The target was the large ribosomal subunit protein uL30m from Ascomycota.

Target sequence: MSYFRITLMRSGIGLPKRTQGVLKALGLRHRMKTVFYPVTPEVAGQIMKVKELISVREVEKPLTKEELREERKPDPGYYIETAMPRRQA

Starting nanobody, numbered sequentially along the chain: EVQLVESGGGLVQPGRSLTLSCAASGFTSGINIMGWYRQAPGKQRELVAAILFRVTQYADSVKGRFTISRDNAKNSIYLQMNSLRPEDTALYYCAAHDTVFSRLDYWGQGTQVTVSS

All structures, and all verdicts on whether a substitution strengthened or weakened binding, were computed rather than measured.

Applied to the starting nanobody, isoleucine 33 to asparagine was predicted to disfavor binding strongly. This CDR1 isoleucine had rested against the target's helical residues Met48 and Lys51, whereas the variant could not be placed reliably on the target. A polar amide was probably a poor partner for methionine and the hydrocarbon stem of lysine.

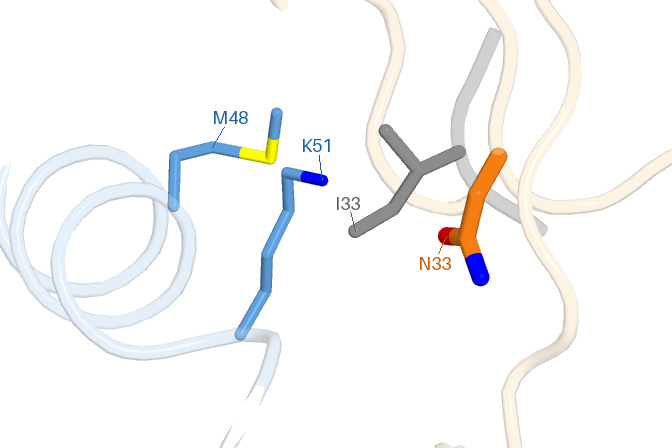
Isoleucine 33 to asparagine, with the old side chain in gray, the new one in orange, and target Met48 and Lys51 in blue. Throughout, dashed lines are the polar contacts of just the one model drawn; the text goes by what most predictions agree on, which may be fewer bonds.

After glutamine 57 to phenylalanine in CDR2, the modelled interface was plausibly less stable. Glutamine had hydrogen-bonded to the backbone of target Pro41 and touched Ala44. The ring, unable to form that bond, met target Gly45 instead. Nearby, binder Val55 traded target Ala44 for Val39, while binder Ile33 and Val100 also lost contacts, so the cost may have been spread across the interface.

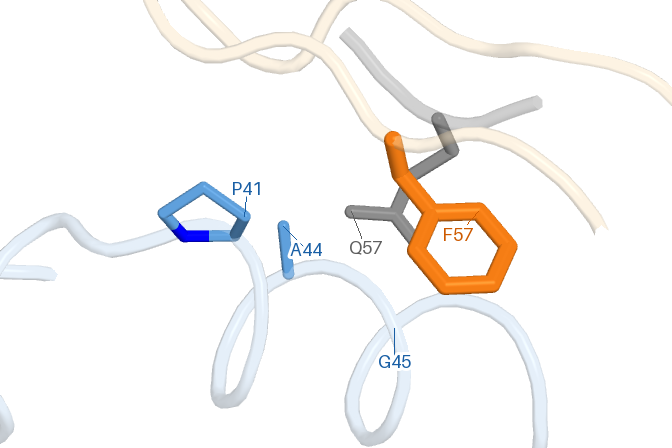
Glutamine 57 to phenylalanine beside target Pro41, Ala44 and Gly45.

Serine 102 to aspartate in CDR3 was flagged for a predicted loss of affinity. The serine had hydrogen-bonded to the target backbone at Lys51, Glu52 and Ile54, and no dependable binding geometry emerged for the variant. Aspartate lacks serine's hydroxyl donor and may have brought a negative charge too close to backbone carbonyls.

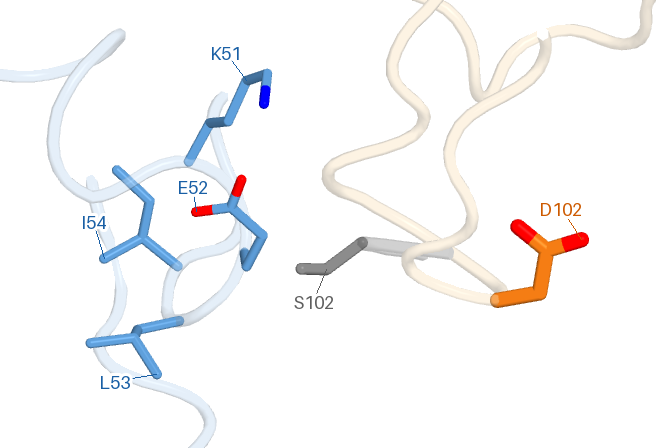
Serine 102 to aspartate, overlaid on the earlier design's pose near target Lys51, Glu52 and Ile54.

Changing phenylalanine 53 to threonine was computed to work heavily against binding. The CDR2 ring had lain against Phe4, Val56, Arg57 and Glu58 on the target's strands, but with threonine the nanobody's placement became uncertain. A short, partly polar side chain presumably could not cover so broad a patch.

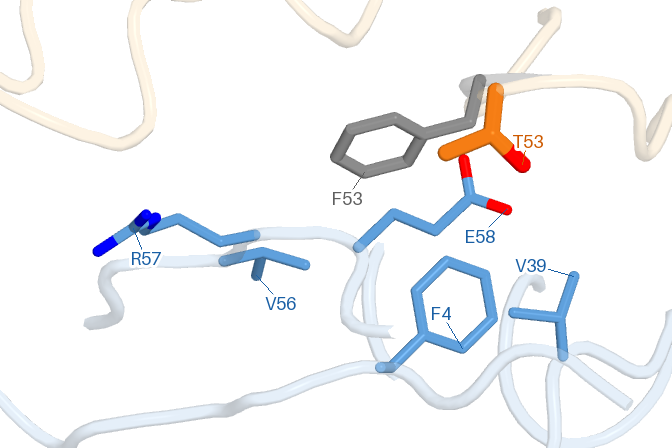
Phenylalanine 53 to threonine among target Phe4, Val56, Arg57 and Glu58.

With isoleucine 33 to leucine, the predicted interface was plausibly more stable, and this variant replaced the starting design as the incumbent. Both isomers touched target Met48 and Lys51, so the contacts alone did not explain the gain. Moving the branch one carbon away from the backbone may have eased the fit while preserving size and hydrophobicity.

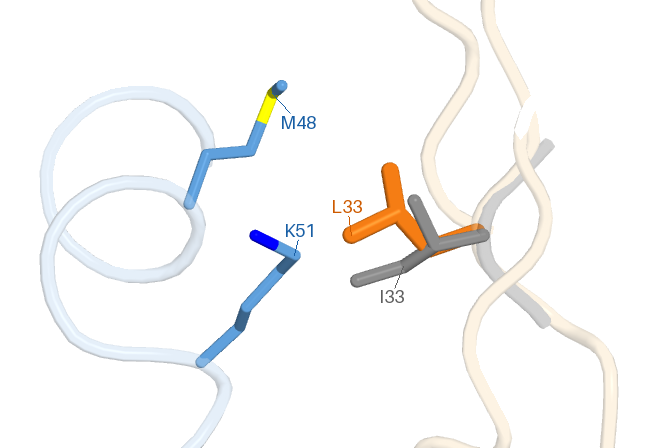
Isoleucine 33 to leucine next to target Met48 and Lys51.

Alanine 50 to tyrosine in CDR2 was flagged for a large predicted gain in affinity, and it joined Leu33 in the incumbent. Both side chains touched target Met48, but a ring offers methionine far more surface than a methyl group does. Elsewhere, binder Arg103 reached target Met9 and Ile54, and binder Val55 reached target Thr40. Together these changes apparently outweighed the loss of binder Leu47's contact with Met48 and binder Gln57's hydrogen bond to target Pro41.

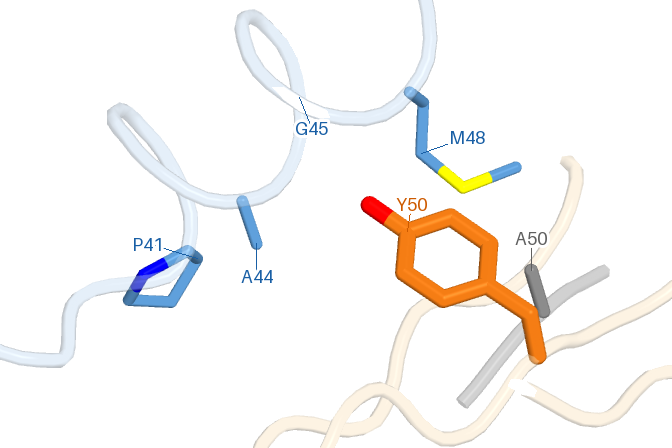
Alanine 50 to tyrosine with target Pro41, Ala44, Gly45 and Met48.

Applied to this incumbent, phenylalanine 53 to leucine was expected to disfavor binding. Leucine still reached target Phe4 and Glu58 but no longer Val56 or Arg57, and a new backbone hydrogen bond from binder Thr99 to target Ser55 did not compensate. Hydrophobicity alone seemed insufficient here.

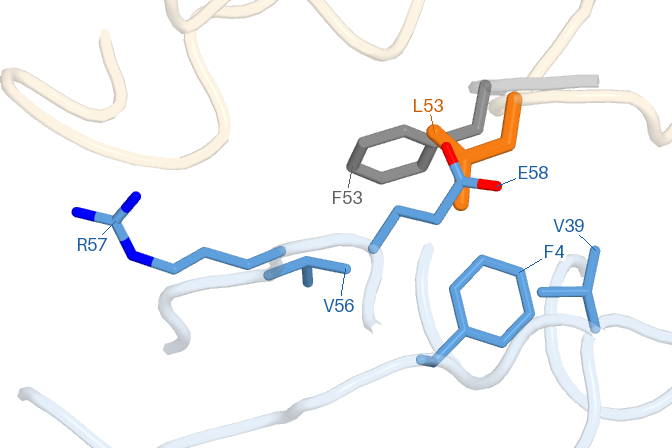
Phenylalanine 53 to leucine beside target Phe4, Val56, Arg57 and Glu58.

The modelled interface after threonine 99 to tryptophan in CDR3 was plausibly much less stable. Threonine had nestled against target Val56 and bonded to its backbone through both main chain and side chain. Tryptophan spread onto target Ile47, Lys51 and Ser55 and bonded to the backbones of Lys51 and Ile54 instead. Binder Val100 lost target Arg57, and binder Arg103 lost target Ile54. The added bulk probably disturbed a closely fitted loop.

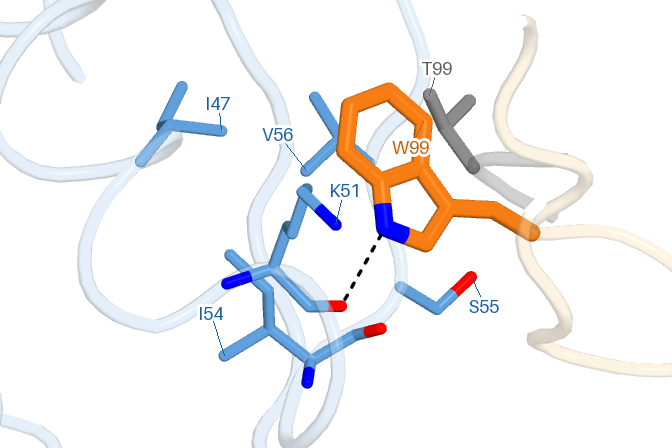
Threonine 99 to tryptophan among target Ile47, Lys51, Ile54, Ser55 and Val56.

Threonine 99 to tyrosine drew a flag for a steep drop in computed affinity. Tyrosine kept the main-chain pairing with target Val56 and added contacts with Ile47, Lys51, Ile54 and Ser55, but threonine's side-chain hydrogen bond was gone. Binder Leu52, Val55 and Arg103 also parted from target Phe4, Thr40 and Ile54, respectively. As with tryptophan, extra local contact appeared to come at the expense of the wider fit.

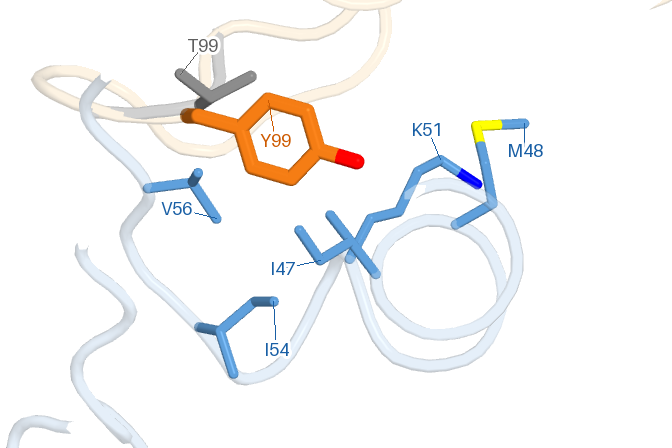
Threonine 99 to tyrosine among target Ile47, Met48, Lys51, Ile54 and Val56.

Changing phenylalanine 53 to aspartate was predicted to disfavor binding sharply. Where the ring had spanned the target's strands, the variant gave no trustworthy bound arrangement. Aspartate would have removed the nonpolar surface facing target Phe4 and Val56 and probably been repelled by Glu58.

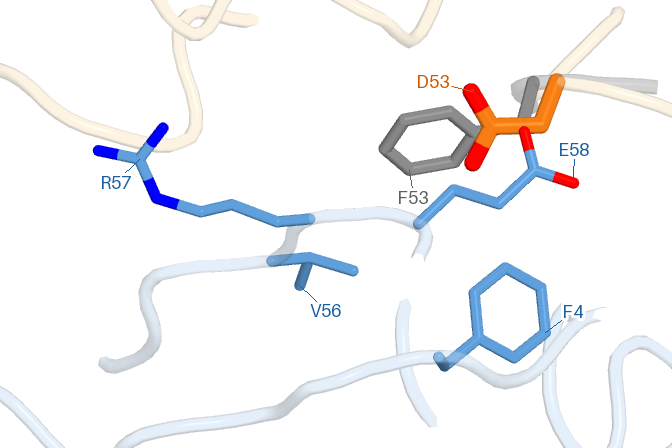
Phenylalanine 53 to aspartate, overlaid on the earlier design's pose near target Phe4, Val56, Arg57 and Glu58.

Following leucine 33 to phenylalanine, the computed interface looked far less stable. The ring kept target Met48 but lost Lys51. Binder Gln57 and Ser102 gained hydrogen bonds, yet binder Thr99 no longer pressed against target Val56, and binder Arg103 left target Met9 and Ile54. The site seemed to suit a medium aliphatic group better than a larger, rigid ring.

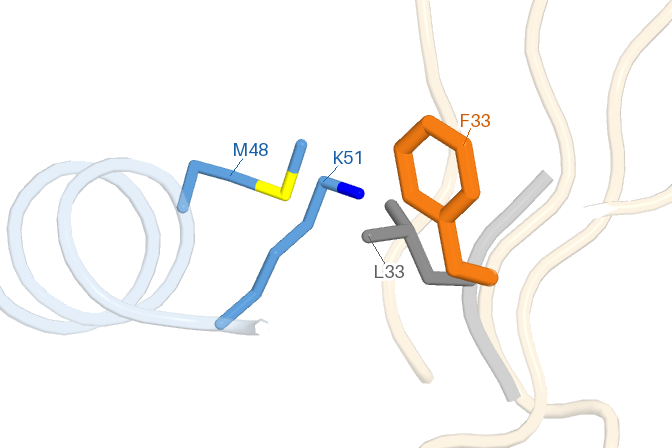
Leucine 33 to phenylalanine next to target Met48 and Lys51.

Valine 55 to tyrosine in CDR2 was flagged for a large expected loss of affinity. Valine had touched target Thr40, Pro41 and Ala44, and tyrosine gave up Thr40. Binder Ser102 gained hydrogen bonds to the target backbone, while binder Arg103 lost target Met9 and Ile54. A bulky residue at the start of the target's helix may have shifted how the nanobody sat.

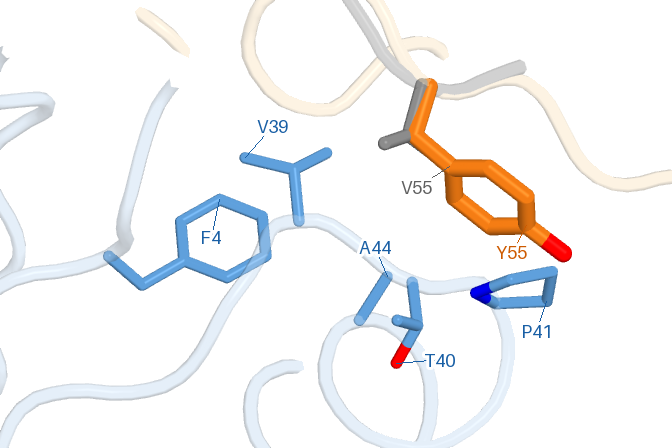
Valine 55 to tyrosine beside target Thr40, Pro41 and Ala44.

In the incumbent, phenylalanine 53 to tyrosine was computed to disfavor binding. Tyrosine retained all of the ring's partners and added a hydrogen bond to the backbone of target Val56, so the contacts did not account for the decline. One possibility is that stripping water from the hydroxyl cost more than the bond returned.

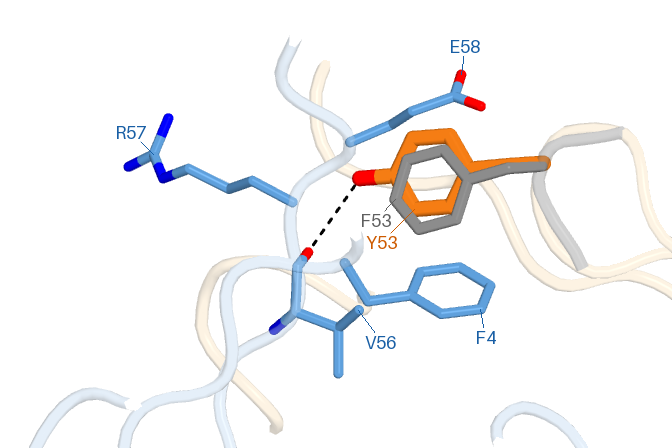
Phenylalanine 53 to tyrosine with target Phe4, Val56, Arg57 and Glu58.

Histidine 97 to tryptophan in CDR3 left the predicted interface plausibly much less stable. Like histidine, tryptophan leaned on target Lys51 and bonded to its backbone, and it also reached Glu52. However, binder Arg103 lost target Ile54. These modest changes hardly explained so large an effect, though the bigger ring may have crowded the loop.

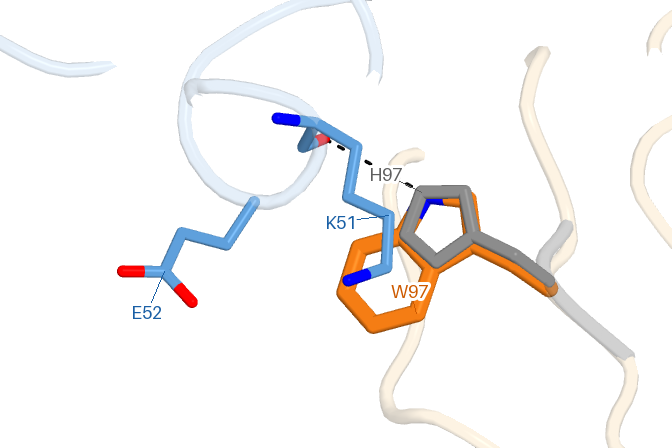
Histidine 97 to tryptophan near target Lys51 and Glu52.

Leucine 33 to asparagine was flagged for a severe loss of predicted affinity. Leucine's contacts with target Met48 and Lys51 vanished, and asparagine found no lasting partner. Binder Thr99 also eased away from target Val56, and binder Arg103 from target Met9 and Ile54. Together with the earlier asparagine variant, this suggested that the position needed a nonpolar side chain.

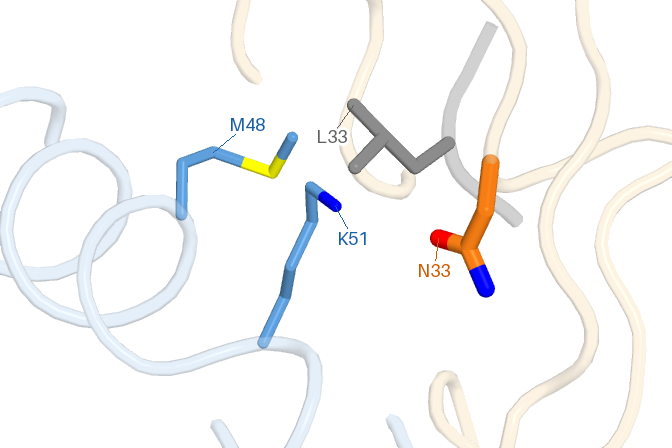
Leucine 33 to asparagine beside target Met48 and Lys51.

Applied to the incumbent, phenylalanine 53 to methionine was predicted to disfavor binding strongly. Methionine reached the same target residues as the ring, but binder Arg103 lost target Met9 and Ile54 as binder Ser102 gained hydrogen bonds to the target backbone. A flexible chain may have touched the same patch without filling it as a flat ring did.

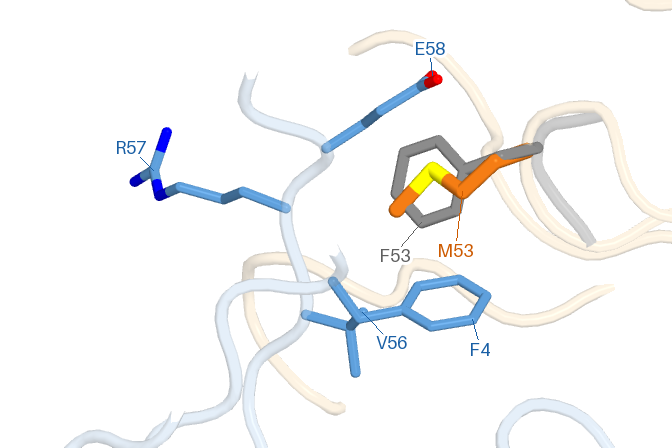
Phenylalanine 53 to methionine among target Phe4, Val56, Arg57 and Glu58.

The best design overall carried isoleucine 33 to leucine and alanine 50 to tyrosine, and it was predicted to bind far better than the starting nanobody.

Final sequence: EVQLVESGGGLVQPGRSLTLSCAASGFTSGINLMGWYRQAPGKQRELVAYILFRVTQYADSVKGRFTISRDNAKNSIYLQMNSLRPEDTALYYCAAHDTVFSRLDYWGQGTQVTVSS

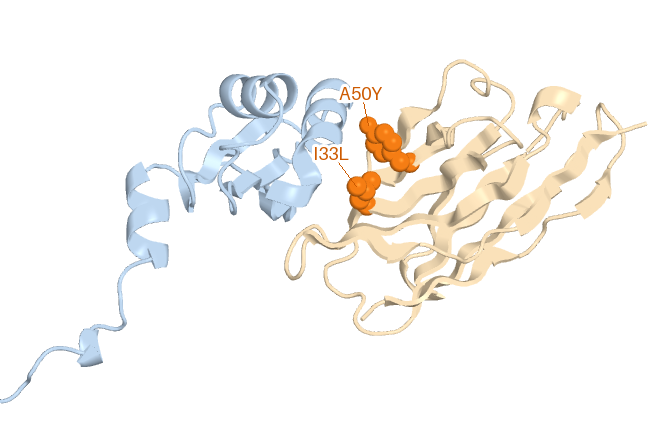
The final complex, with the target in pale blue, the nanobody in pale orange, and its Leu33 and Tyr50 side chains as orange spheres.

Against this target, the predictions favored well-sized, largely nonpolar side chains along the helix. Binder Leu33 and the aromatic Tyr50 shared target Met48, while the compact binder Val55 met target Pro41 and Ala44. On the target's strands, phenylalanine at binder position 53 outranked every replacement tried, and the small, hydrogen-bonding binder Thr99 suited the backbone of target Val56. Histidine was preferred to tryptophan at binder position 97, beside target Lys51.

Other binder residues supported the modelled interface but were never varied. Leu52 covered target Phe4, Ala44 and Ile47, and binder Arg54 and Asp105 formed salt bridges with target Glu58 and Lys51, respectively. Binder Arg103 lay against target Met9 and Ile54, an arrangement disturbed in many of the poorest variants.

In the binder, the predictions argued against small polar residues at 33 and 53, aspartate at 102, and bulky aromatics at 33, 55, 57, 97 and 99. Of the enlargements tried, they rewarded only the one at position 50, and an extra contact or hydrogen bond was by itself no sign of a better design.